# Fitting an antibody Fv to a bacterial STAS domain

An arginine projected from a loop just beyond a helix of the target, a bacterial STAS domain-containing protein, and met an aspartate and a phenylalanine of the starting Fv. All structures were computed, as was every verdict on binding; nothing was measured.

Target: MLKITTHADLERVTLELEGRVTGPWVEELKACWQRAASGNQQVGVILKEVTFVDEAGRKLLADMYRQRVTLAGAGCMTKAIIEEIIRGENLWRHISKK

Starting Fv: VH: EVQLQQPGPVLVKPGPSVKISCKASGFTITDYFIHWVKQSHGKSLEWIGLVDLFFGDIYYNQQFKGKATLTVDTSSSTAYMDLNSLTSEDSAVYYCTRSRGRLSPIDVWGTGTTVTVSS VL: QIVLTQSPALMAASPGEKVTITCSVSSSSRFSYLHWYQQKSETSPKPWIYGTSNLASGVPVRFSGSGSGTSYSLTISSMEAEDAATYYCQQNYGNTVTFGGGTKLEIK

The predicted pose of the binder on its target:
């Protein structure tokens, strides 16, 4: 189960995540992101109290990062997941841009 | 003072290519996606493609693959579009535009460049 | 590949009249949102409505946007002379962007 809380102002939309990013909740996170992106605001995601992210969830977060969504984590595990995603996308960019 | 500056009108002959610049000012260009849009006879708008100025990813409308080539120079905050093998059907106004993400609306339009292809 | 069909292609309205312009989309998803741009003669298009119903900065409150799925509209509650322009709808789909054919709105 994943809880998604949306905070918005004129310039930013932040999606706060609590729980597990798995199964059907990956599609719900995608829907929330695309709604936020349609509002022409800067989008951010905070993995506030996320205990697990499956492979589909990691791929979605990577796609969001590539589309300029800021990603942040509150704990060691979430920060490590985010660092892996950011490092992997930046390394792929560097290697493929020859 | 967010701006996308494009050159003024150009007149070219059929056959060769033309390169159109799009200079960004008033924002960090790598935070955004730059799109190119064709407008024929001041009427229909056709999306040509986009470039991600940070990652260097480029996506084309299939109708413009082989016709348009999109490039970017981040050091000069300038995006470019090359149109090759020019015909009269390429005569149009060309806009560069920006969005915050691939799924986001276009929020800034460039000044437009009128390309006229004549014999 | 989606097709956006605007209706009507051309219309005129008197000052004070209610105006409705439609945009039909050939397919839809729960992730679909539609954007509108205003273009006046000899100028670049301007953002007008985004995310289906959010007015861009500086857009008069007499404008509104609505819709979902395959059917969307732009409404002017009371036509003013300055509203004469061409209006384009636009949608993002996958990695692509598609525009409608435009609706030219004239003042009568």
């Amino acid at each position: 189960m994943l809880k998604i809380t949306t905070h918005a102002d004129l310039e930013r939309v932040t999606l706060e995540l609590e729980g597990r990013v798995t199964g059907p909740w990956v599609e719900e996170l995608k829907a929330c992101w695309q709604r936020a992106a349609s509002g022409n605001q800067q989008v951010g995601v905070i993995l506030k109290e996320v205990t697990f992210v499956d492979e589909a969830g990691r791929k979605l977060l990577a796609d969001m990062y590539r589309q300029r969504v800021t990603l942040a984590g509150a704990g060691c595990m979430t920060k490590a997941i985010i660092e892996e995603i950011i490092r992997g996308e930046n390394l792929w960019r560097h290697i493929s841009k020859k | 003072e967010v701006q996308l500056q494009q050159p003024g009108p150009v007149l070219v002959k059929p056959g060769p290519s033309v390169k159109i610049s799009c200079k960004a000012s008033g924002f960090t260009i790598t935070d955004y996606f730059i799109h190119w849009v064709k407008q024929s006879h001041g009427k229909s708008l056709e999306w040509i493609g986009l470039v991600d100025l940070f990652f260097g990813d480029i996506y084309y409308n299939q109708q413009f693959k082989g016709k348009a080539t999109l490039t970017v120079d981040t050091s000069s905050s300038t995006a470019y579009m090359d149109l090759n093998s020019l015909t009269s059907e390429d005569s149009a106004v060309y806009y560069c535009t920006r969005s915050r993400g691939r799924l986001s609306p276009i929020d800034v339009w460039g000044t437009g460049t009128t390309v006229t292809v004549s014999s | 590949q989606i097709v956006l069909t605007q209706s009507p292609a051309l219309m005129a309205a008197s000052p004070g009249e209610k105006v409705t312009i439609t945009c039909s989309v050939s397919s839809s998803s729960r992730f679909s949102y539609l954007h509108w741009y205003q273009q006046k003669s000899e100028t670049s298009p301007k953002p007008w409505i985004y995310g289906t119903s959010n007015l861009a900065s500086g857009v008069p409150v007499r404008f509104s946007g609505s819709g979902s799925g395959t059917s969307y509209s732009l409404t002017i509650s009371s036509m003013e002379a300055e509203d004469a322009a061409t209006y384009y709808c636009q949608q993002n789909y996958g990695n692509t962007v598609t525009f409608g054919g435009g609706t030219k709105l004239e003042i009568k």

Numbering runs sequentially along each chain. Antibody residues are marked VH or VL, and unmarked residues belong to the target. Each candidate was compared with its parent, the best design up to then.

## 1. VH Phe54Tyr and VH Asp107His

Incorporating VH Phe54Tyr and VH Asp107His was predicted to boost affinity. In CDR-H2, the tyrosine kept the phenylalanine's packing and backbone hydrogen bond with Arg93, and added hydrogen bonds to Asn90 and Arg93. In CDR-H3, the aspartate had only grazed Asn40, whereas the histidine lay against it and hydrogen-bonded to it. Polar rings can pack and bond at once, so either may have helped. Both were carried forward.

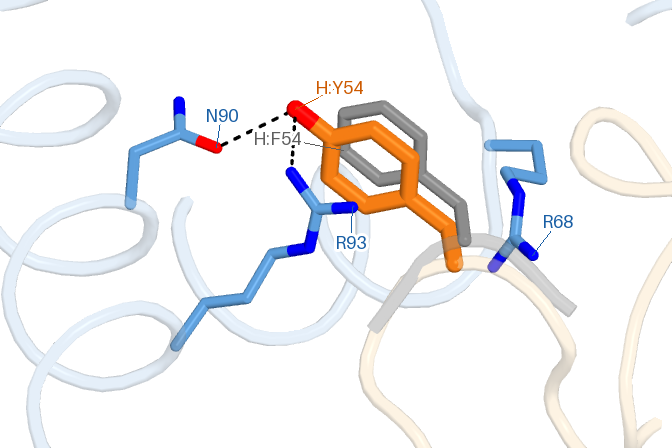
VH Phe54Tyr near Arg68, Asn90 and Arg93, with the old side chain gray, the new one orange and the target blue. In every panel, a dashed line is a polar contact in that particular model; a bond that most other predictions lack is treated as absent in the text.

## 2. VH Leu53Tyr and VL Gly51Thr

Introduced together, VH Leu53Tyr and VL Gly51Thr were a predicted setback. The CDR-H2 tyrosine lost the leucine's marginal contact with Arg68. In CDR-L2, threonine replaced the glycine's backbone-to-backbone bond to Ser38 with bonds to that residue's backbone and side chain. Other bonds formed nearby, but VH Arg102 lost its salt bridge to Asp63 and VH Tyr54 a bond to Arg93, suggesting a costly shift. The parent stayed.

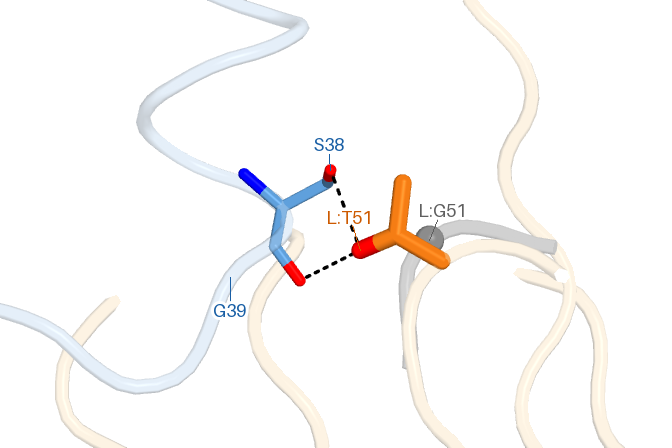
VL Gly51Thr beside Ser38 and Gly39.

## 3. VH Asp57Gly and VL Phe31His

Modelling estimated that VH Asp57Gly with VL Phe31His diminished binding. Glycine removed the CDR-H2 salt bridge to Arg66. In CDR-L1, the phenylalanine had covered Lys30, Ala31 and Gln34, while the smaller, more polar histidine retained only Ala31. VL Arg30 also lost its salt bridge to Glu28. Either substitution could have been responsible, and neither was kept.

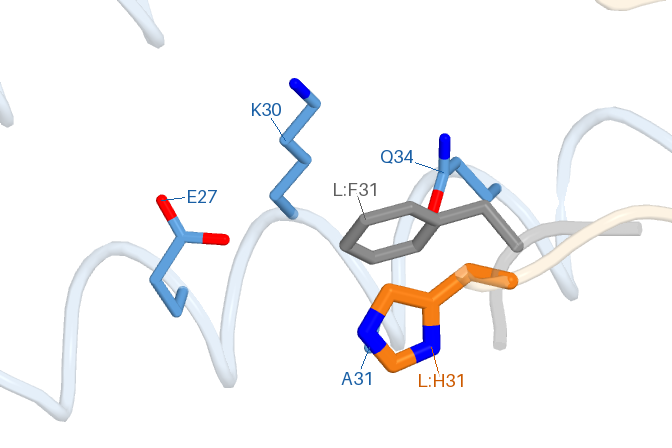
VL Phe31His with Glu27, Lys30, Ala31 and Gln34.

## 4. VH Arg100Gln and VL His35Gln

The computed call for VH Arg100Gln with VL His35Gln was a large loss. In the parent, the CDR-H3 arginine bonded to the Asn40 backbone and leaned on Gln41, while the CDR-L1 histidine rested on Ser38. The candidate could not be placed reliably, so any loss of the arginine's reach or the ring's packing remained conjecture. It was dropped.

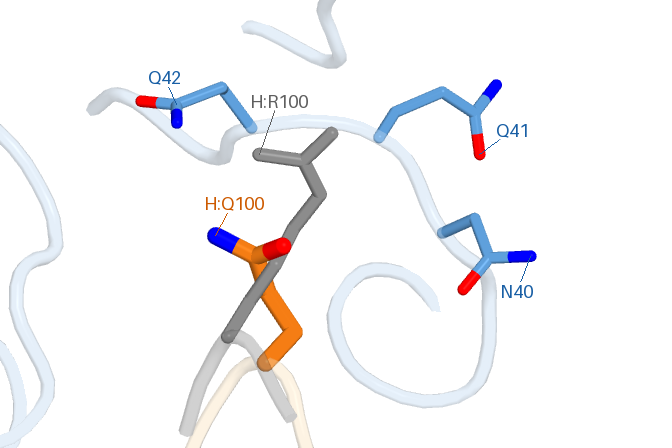
VH Arg100Gln with Asn40, Gln41 and Gln42.

## 5. VH Tyr32Asp and VH Leu53Tyr

VH Tyr32Asp and VH Leu53Tyr sharply decreased predicted affinity. Both parent residues only brushed Arg68, as did the new tyrosine. The CDR-H1 aspartate made a backbone hydrogen bond to it, but no salt bridge. Meanwhile, the VH Arg102 salt bridge, the VH His107 bond to Asn40 and a VH Tyr54 bond to Arg93 disappeared, perhaps because the loops had been disturbed. The parent was retained.

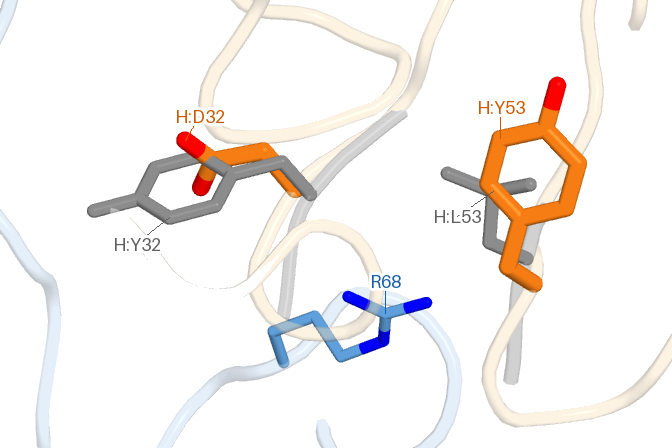
VH Tyr32Asp and VH Leu53Tyr around Arg68.

## 6. VH Arg100Tyr and VH Arg102Tyr

Incorporating VH Arg100Tyr and VH Arg102Tyr was expected to reduce affinity. VH Tyr100 spread across Asn40, Gln41 and Gln42 but lacked the arginine's bond to the Asn40 backbone. VH Tyr102 still touched Gln67, without the backbone bond to it or the salt bridge to Asp63. Aromatic packing apparently could not replace these polar links, and both arginines stayed.

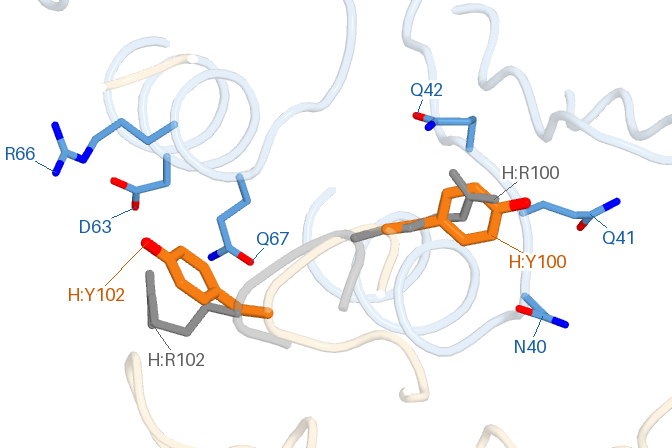
VH Arg100Tyr and VH Arg102Tyr with Asn40, Gln41, Gln42, Asp63, Arg66 and Gln67.

## 7. VH Phe33Tyr and VL Leu34Val

Introduced into the parent, VH Phe33Tyr and VL Leu34Val were a modelled setback. The CDR-H1 phenylalanine had lain against Gln67 and Arg68; tyrosine held only Arg68. VL position 34 made no lasting target contact with either side chain. Despite gains elsewhere, the Asp63 salt bridge and the VH Tyr54 side-chain bonds vanished. The hydroxyl may have fitted poorly, or the valine may have acted indirectly. Neither was kept.

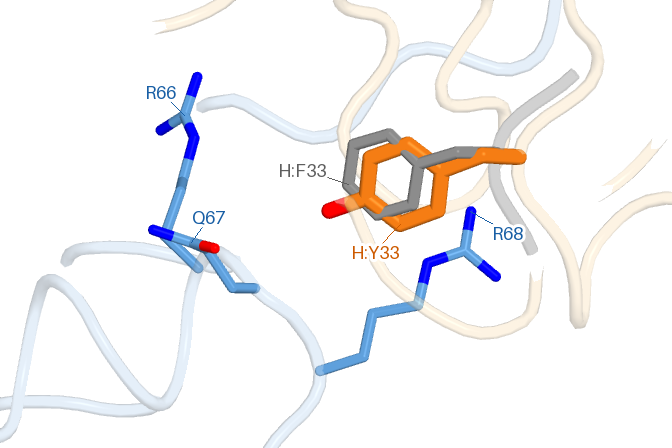
VH Phe33Tyr beside Arg66, Gln67 and Arg68.

## 8. VH Pro105Asn and VL Gly51Ile

The model estimated that VH Pro105Asn with VL Gly51Ile greatly diminished binding. The CDR-H3 proline and the glycine had both met Ser38, and the candidate gave no dependable arrangement on the target. Losing proline's rigidity could have loosened the loop, while isoleucine could have crowded a close backbone approach. The parent stood.

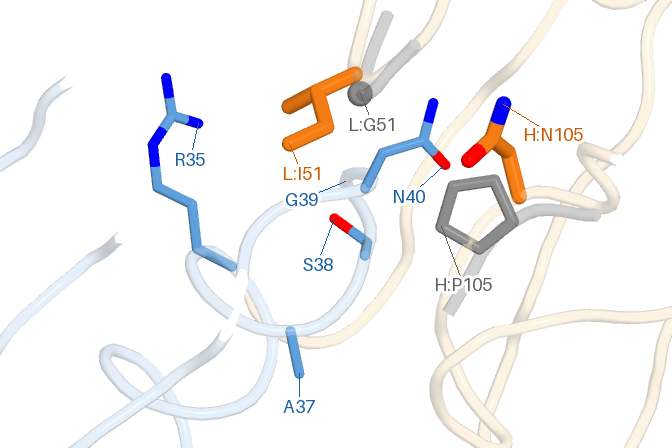
VH Pro105Asn and VL Gly51Ile with Arg35 and Ala37 through Asn40.

## 9. VH Tyr54Arg and VL Gly51Val

The predicted call for VH Tyr54Arg with VL Gly51Val was a large loss. Again the binding mode was uncertain. Arginine would put positive charge where tyrosine had engaged Asn90 and Arg93, inviting repulsion from the latter. Valine, like threonine and isoleucine, is β-branched and might obstruct the glycine's approach to Ser38. Both were discarded.

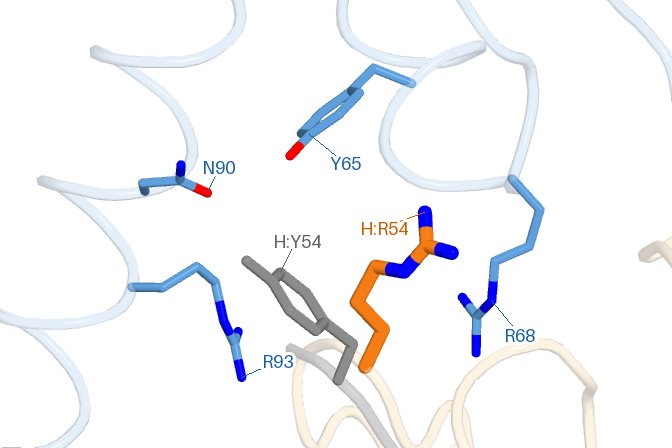
VH Tyr54Arg with Tyr65, Arg68, Asn90 and Arg93.

## 10. VH Asp57Glu and VH Leu103Phe

VH Asp57Glu and VH Leu103Phe increased computed affinity. Glutamate preserved the Arg66 salt bridge with a longer side chain. In CDR-H3, phenylalanine kept the leucine's contacts with Trp33 and Gln34 but gave up Gln67, and VL lost contact with Lys30 and a bond to Arg35. The contacts alone did not explain the gain, though an aromatic ring may suit Trp33. This candidate became the parent.

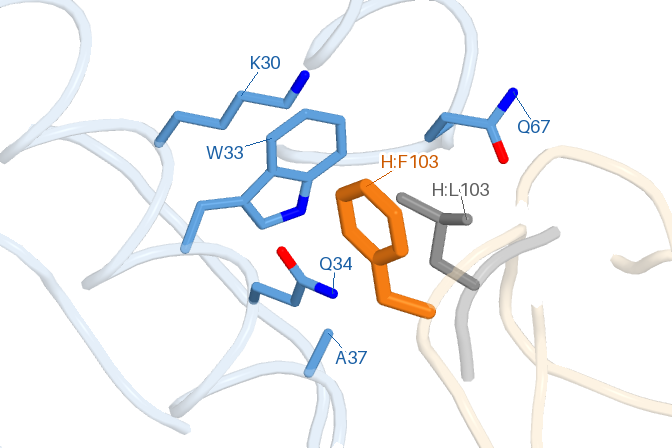
VH Leu103Phe with Lys30, Trp33, Gln34, Ala37 and Gln67.

## 11. VH Arg102Ser and VH Ser104Asp

Incorporating VH Arg102Ser and VH Ser104Asp was predicted to reduce affinity severely. No trustworthy complex emerged. Serine could not reproduce the arginine's salt bridge to Asp63. Aspartate, normally only a hydrogen-bond acceptor, seemed a poor replacement for the CDR-H3 hydroxyl that had bonded to the Ala37 backbone. The parent was unchanged.

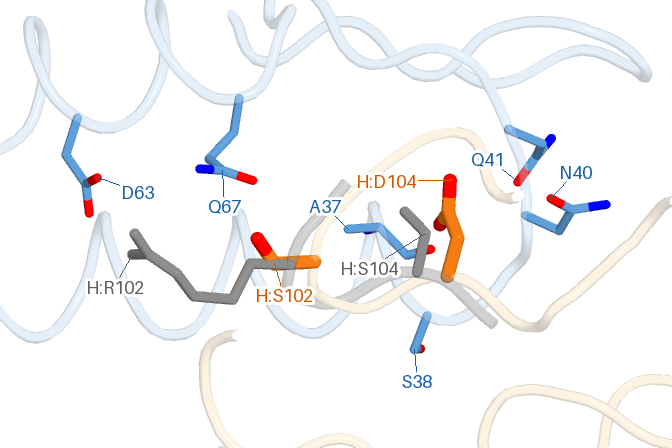
VH Arg102Ser and VH Ser104Asp, laid onto the parent's pose, with Ala37, Ser38, Asn40, Gln41, Asp63 and Gln67.

## 12. VH Leu53Pro and VL Arg30Ser

Introduced together, VH Leu53Pro and VL Arg30Ser were a predicted improvement. Proline, like leucine, only skimmed Arg68. The CDR-L1 arginine no longer had a stable partner in this parent, and serine just reached Gln34. These contacts offered little explanation, although proline might have stiffened CDR-H2. Both were carried forward.

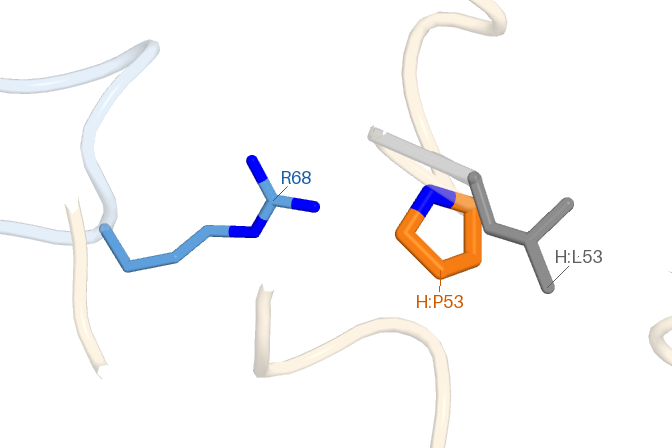
VH Leu53Pro near Arg68.

## 13. VH Asp31Asn and VH Ser104Gly

Modelling estimated that VH Asp31Asn with VH Ser104Gly diminished binding. CDR-H1 position 31 remained at the fringe of Arg68, now uncharged. Glycine bonded to the Ala37 backbone through its own backbone, in place of the serine hydroxyl. The Asp63 salt bridge was lost, along with VH Pro105 packing and a VL Tyr50 bond at Asn40, possibly reflecting a looser CDR-H3. The parent stayed.

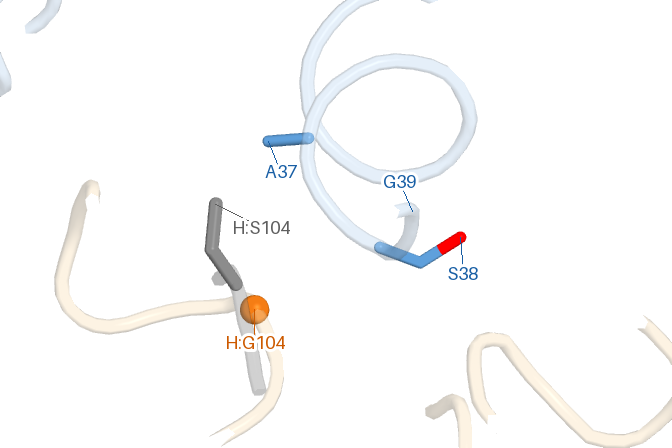
VH Ser104Gly beside Ala37, Ser38 and Gly39.

## 14. VH Phe33Gln and VH Pro105Phe

The computed call for VH Phe33Gln with VH Pro105Phe was a large loss. Glutamine gave up the ring's packing against Arg68 and scarcely reached Gln67. VH Phe105 covered Gly39 as well as the proline's partner, Asn40, but VL Tyr50 lost Asn40 and VH Ser104 lost Ala37. The bulky ring may have displaced its neighbours. Neither substitution was retained.

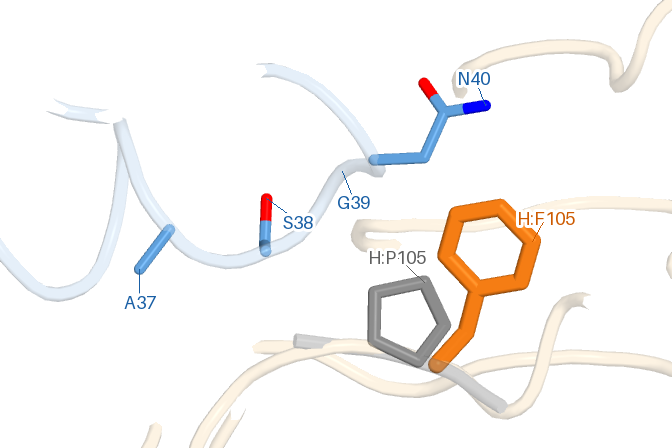
VH Pro105Phe with Ala37, Ser38, Gly39 and Asn40.

## 15. VH Tyr54Phe and VH Arg102Phe

VH Tyr54Phe and VH Arg102Phe greatly decreased predicted affinity. VH Phe54 still engaged Arg93 but lost Asn90. VH Phe102 kept the backbone bond to Gln67, without the arginine's packing there or its salt bridge to Asp63. Removing polar groups at both sites plausibly explained the drop, and the candidate was set aside.

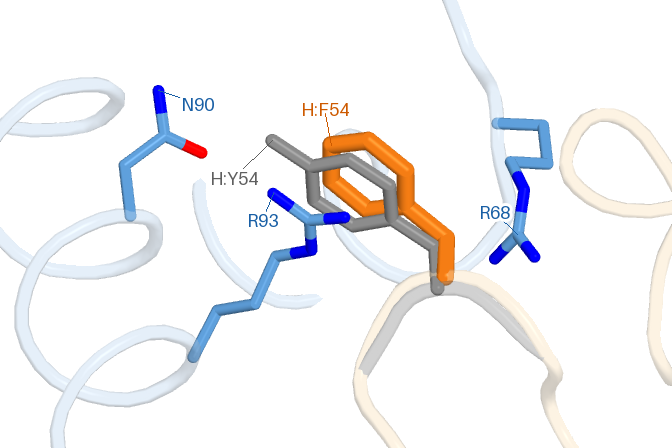
VH Tyr54Phe with Arg68, Asn90 and Arg93.

## What the predictions favored

The best design was candidate 12, predicted to bind far better than the start. It carried VH Leu53Pro, Phe54Tyr, Asp57Glu, Leu103Phe and Asp107His, plus VL Arg30Ser.

Final Fv: VH: EVQLQQPGPVLVKPGPSVKISCKASGFTITDYFIHWVKQSHGKSLEWIGLVDPYFGEIYYNQQFKGKATLTVDTSSSTAYMDLNSLTSEDSAVYYCTRSRGRFSPIHVWGTGTTVTVSS VL: QIVLTQSPALMAASPGEKVTITCSVSSSSSFSYLHWYQQKSETSPKPWIYGTSNLASGVPVRFSGSGSGTSYSLTISSMEAEDAATYYCQQNYGNTVTFGGGTKLEIK

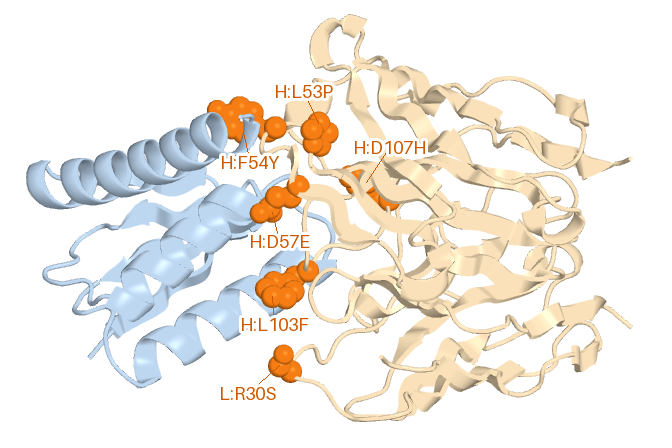
The final complex, with the target pale blue, the Fv pale orange and side chains differing from the start as orange spheres.

Substitutions always came in pairs, so individual preferences remained inferences. The predictions favored acids at VH 52 and 57 facing Arg68 and Arg66, and arginine at VH 102 facing Asp63. Aromatic rings supplied much of the packing: VH Phe33 on Gln67 and Arg68, VH Phe55 on Tyr65, Arg66, Glu89 and Arg93, VH Phe103 on Trp33 and Gln34, and VL Phe31 on Gln34. Rings that could also hydrogen-bond suited the asparagines, with VH Tyr54 at Asn90, and VH His107 and VL Tyr50 at Asn40.

Along Ala37 to Gln41, the models favored the long VH Arg100 alongside the compact VH Ser104, VH Pro105 and VL Gly51. They argued against β-branched residues at VL 51, tyrosine at VH 53, and replacing VH Phe33 or either CDR-H3 arginine at 100 and 102. New local contacts were not enough in any candidate that lost the salt bridge to Asp63.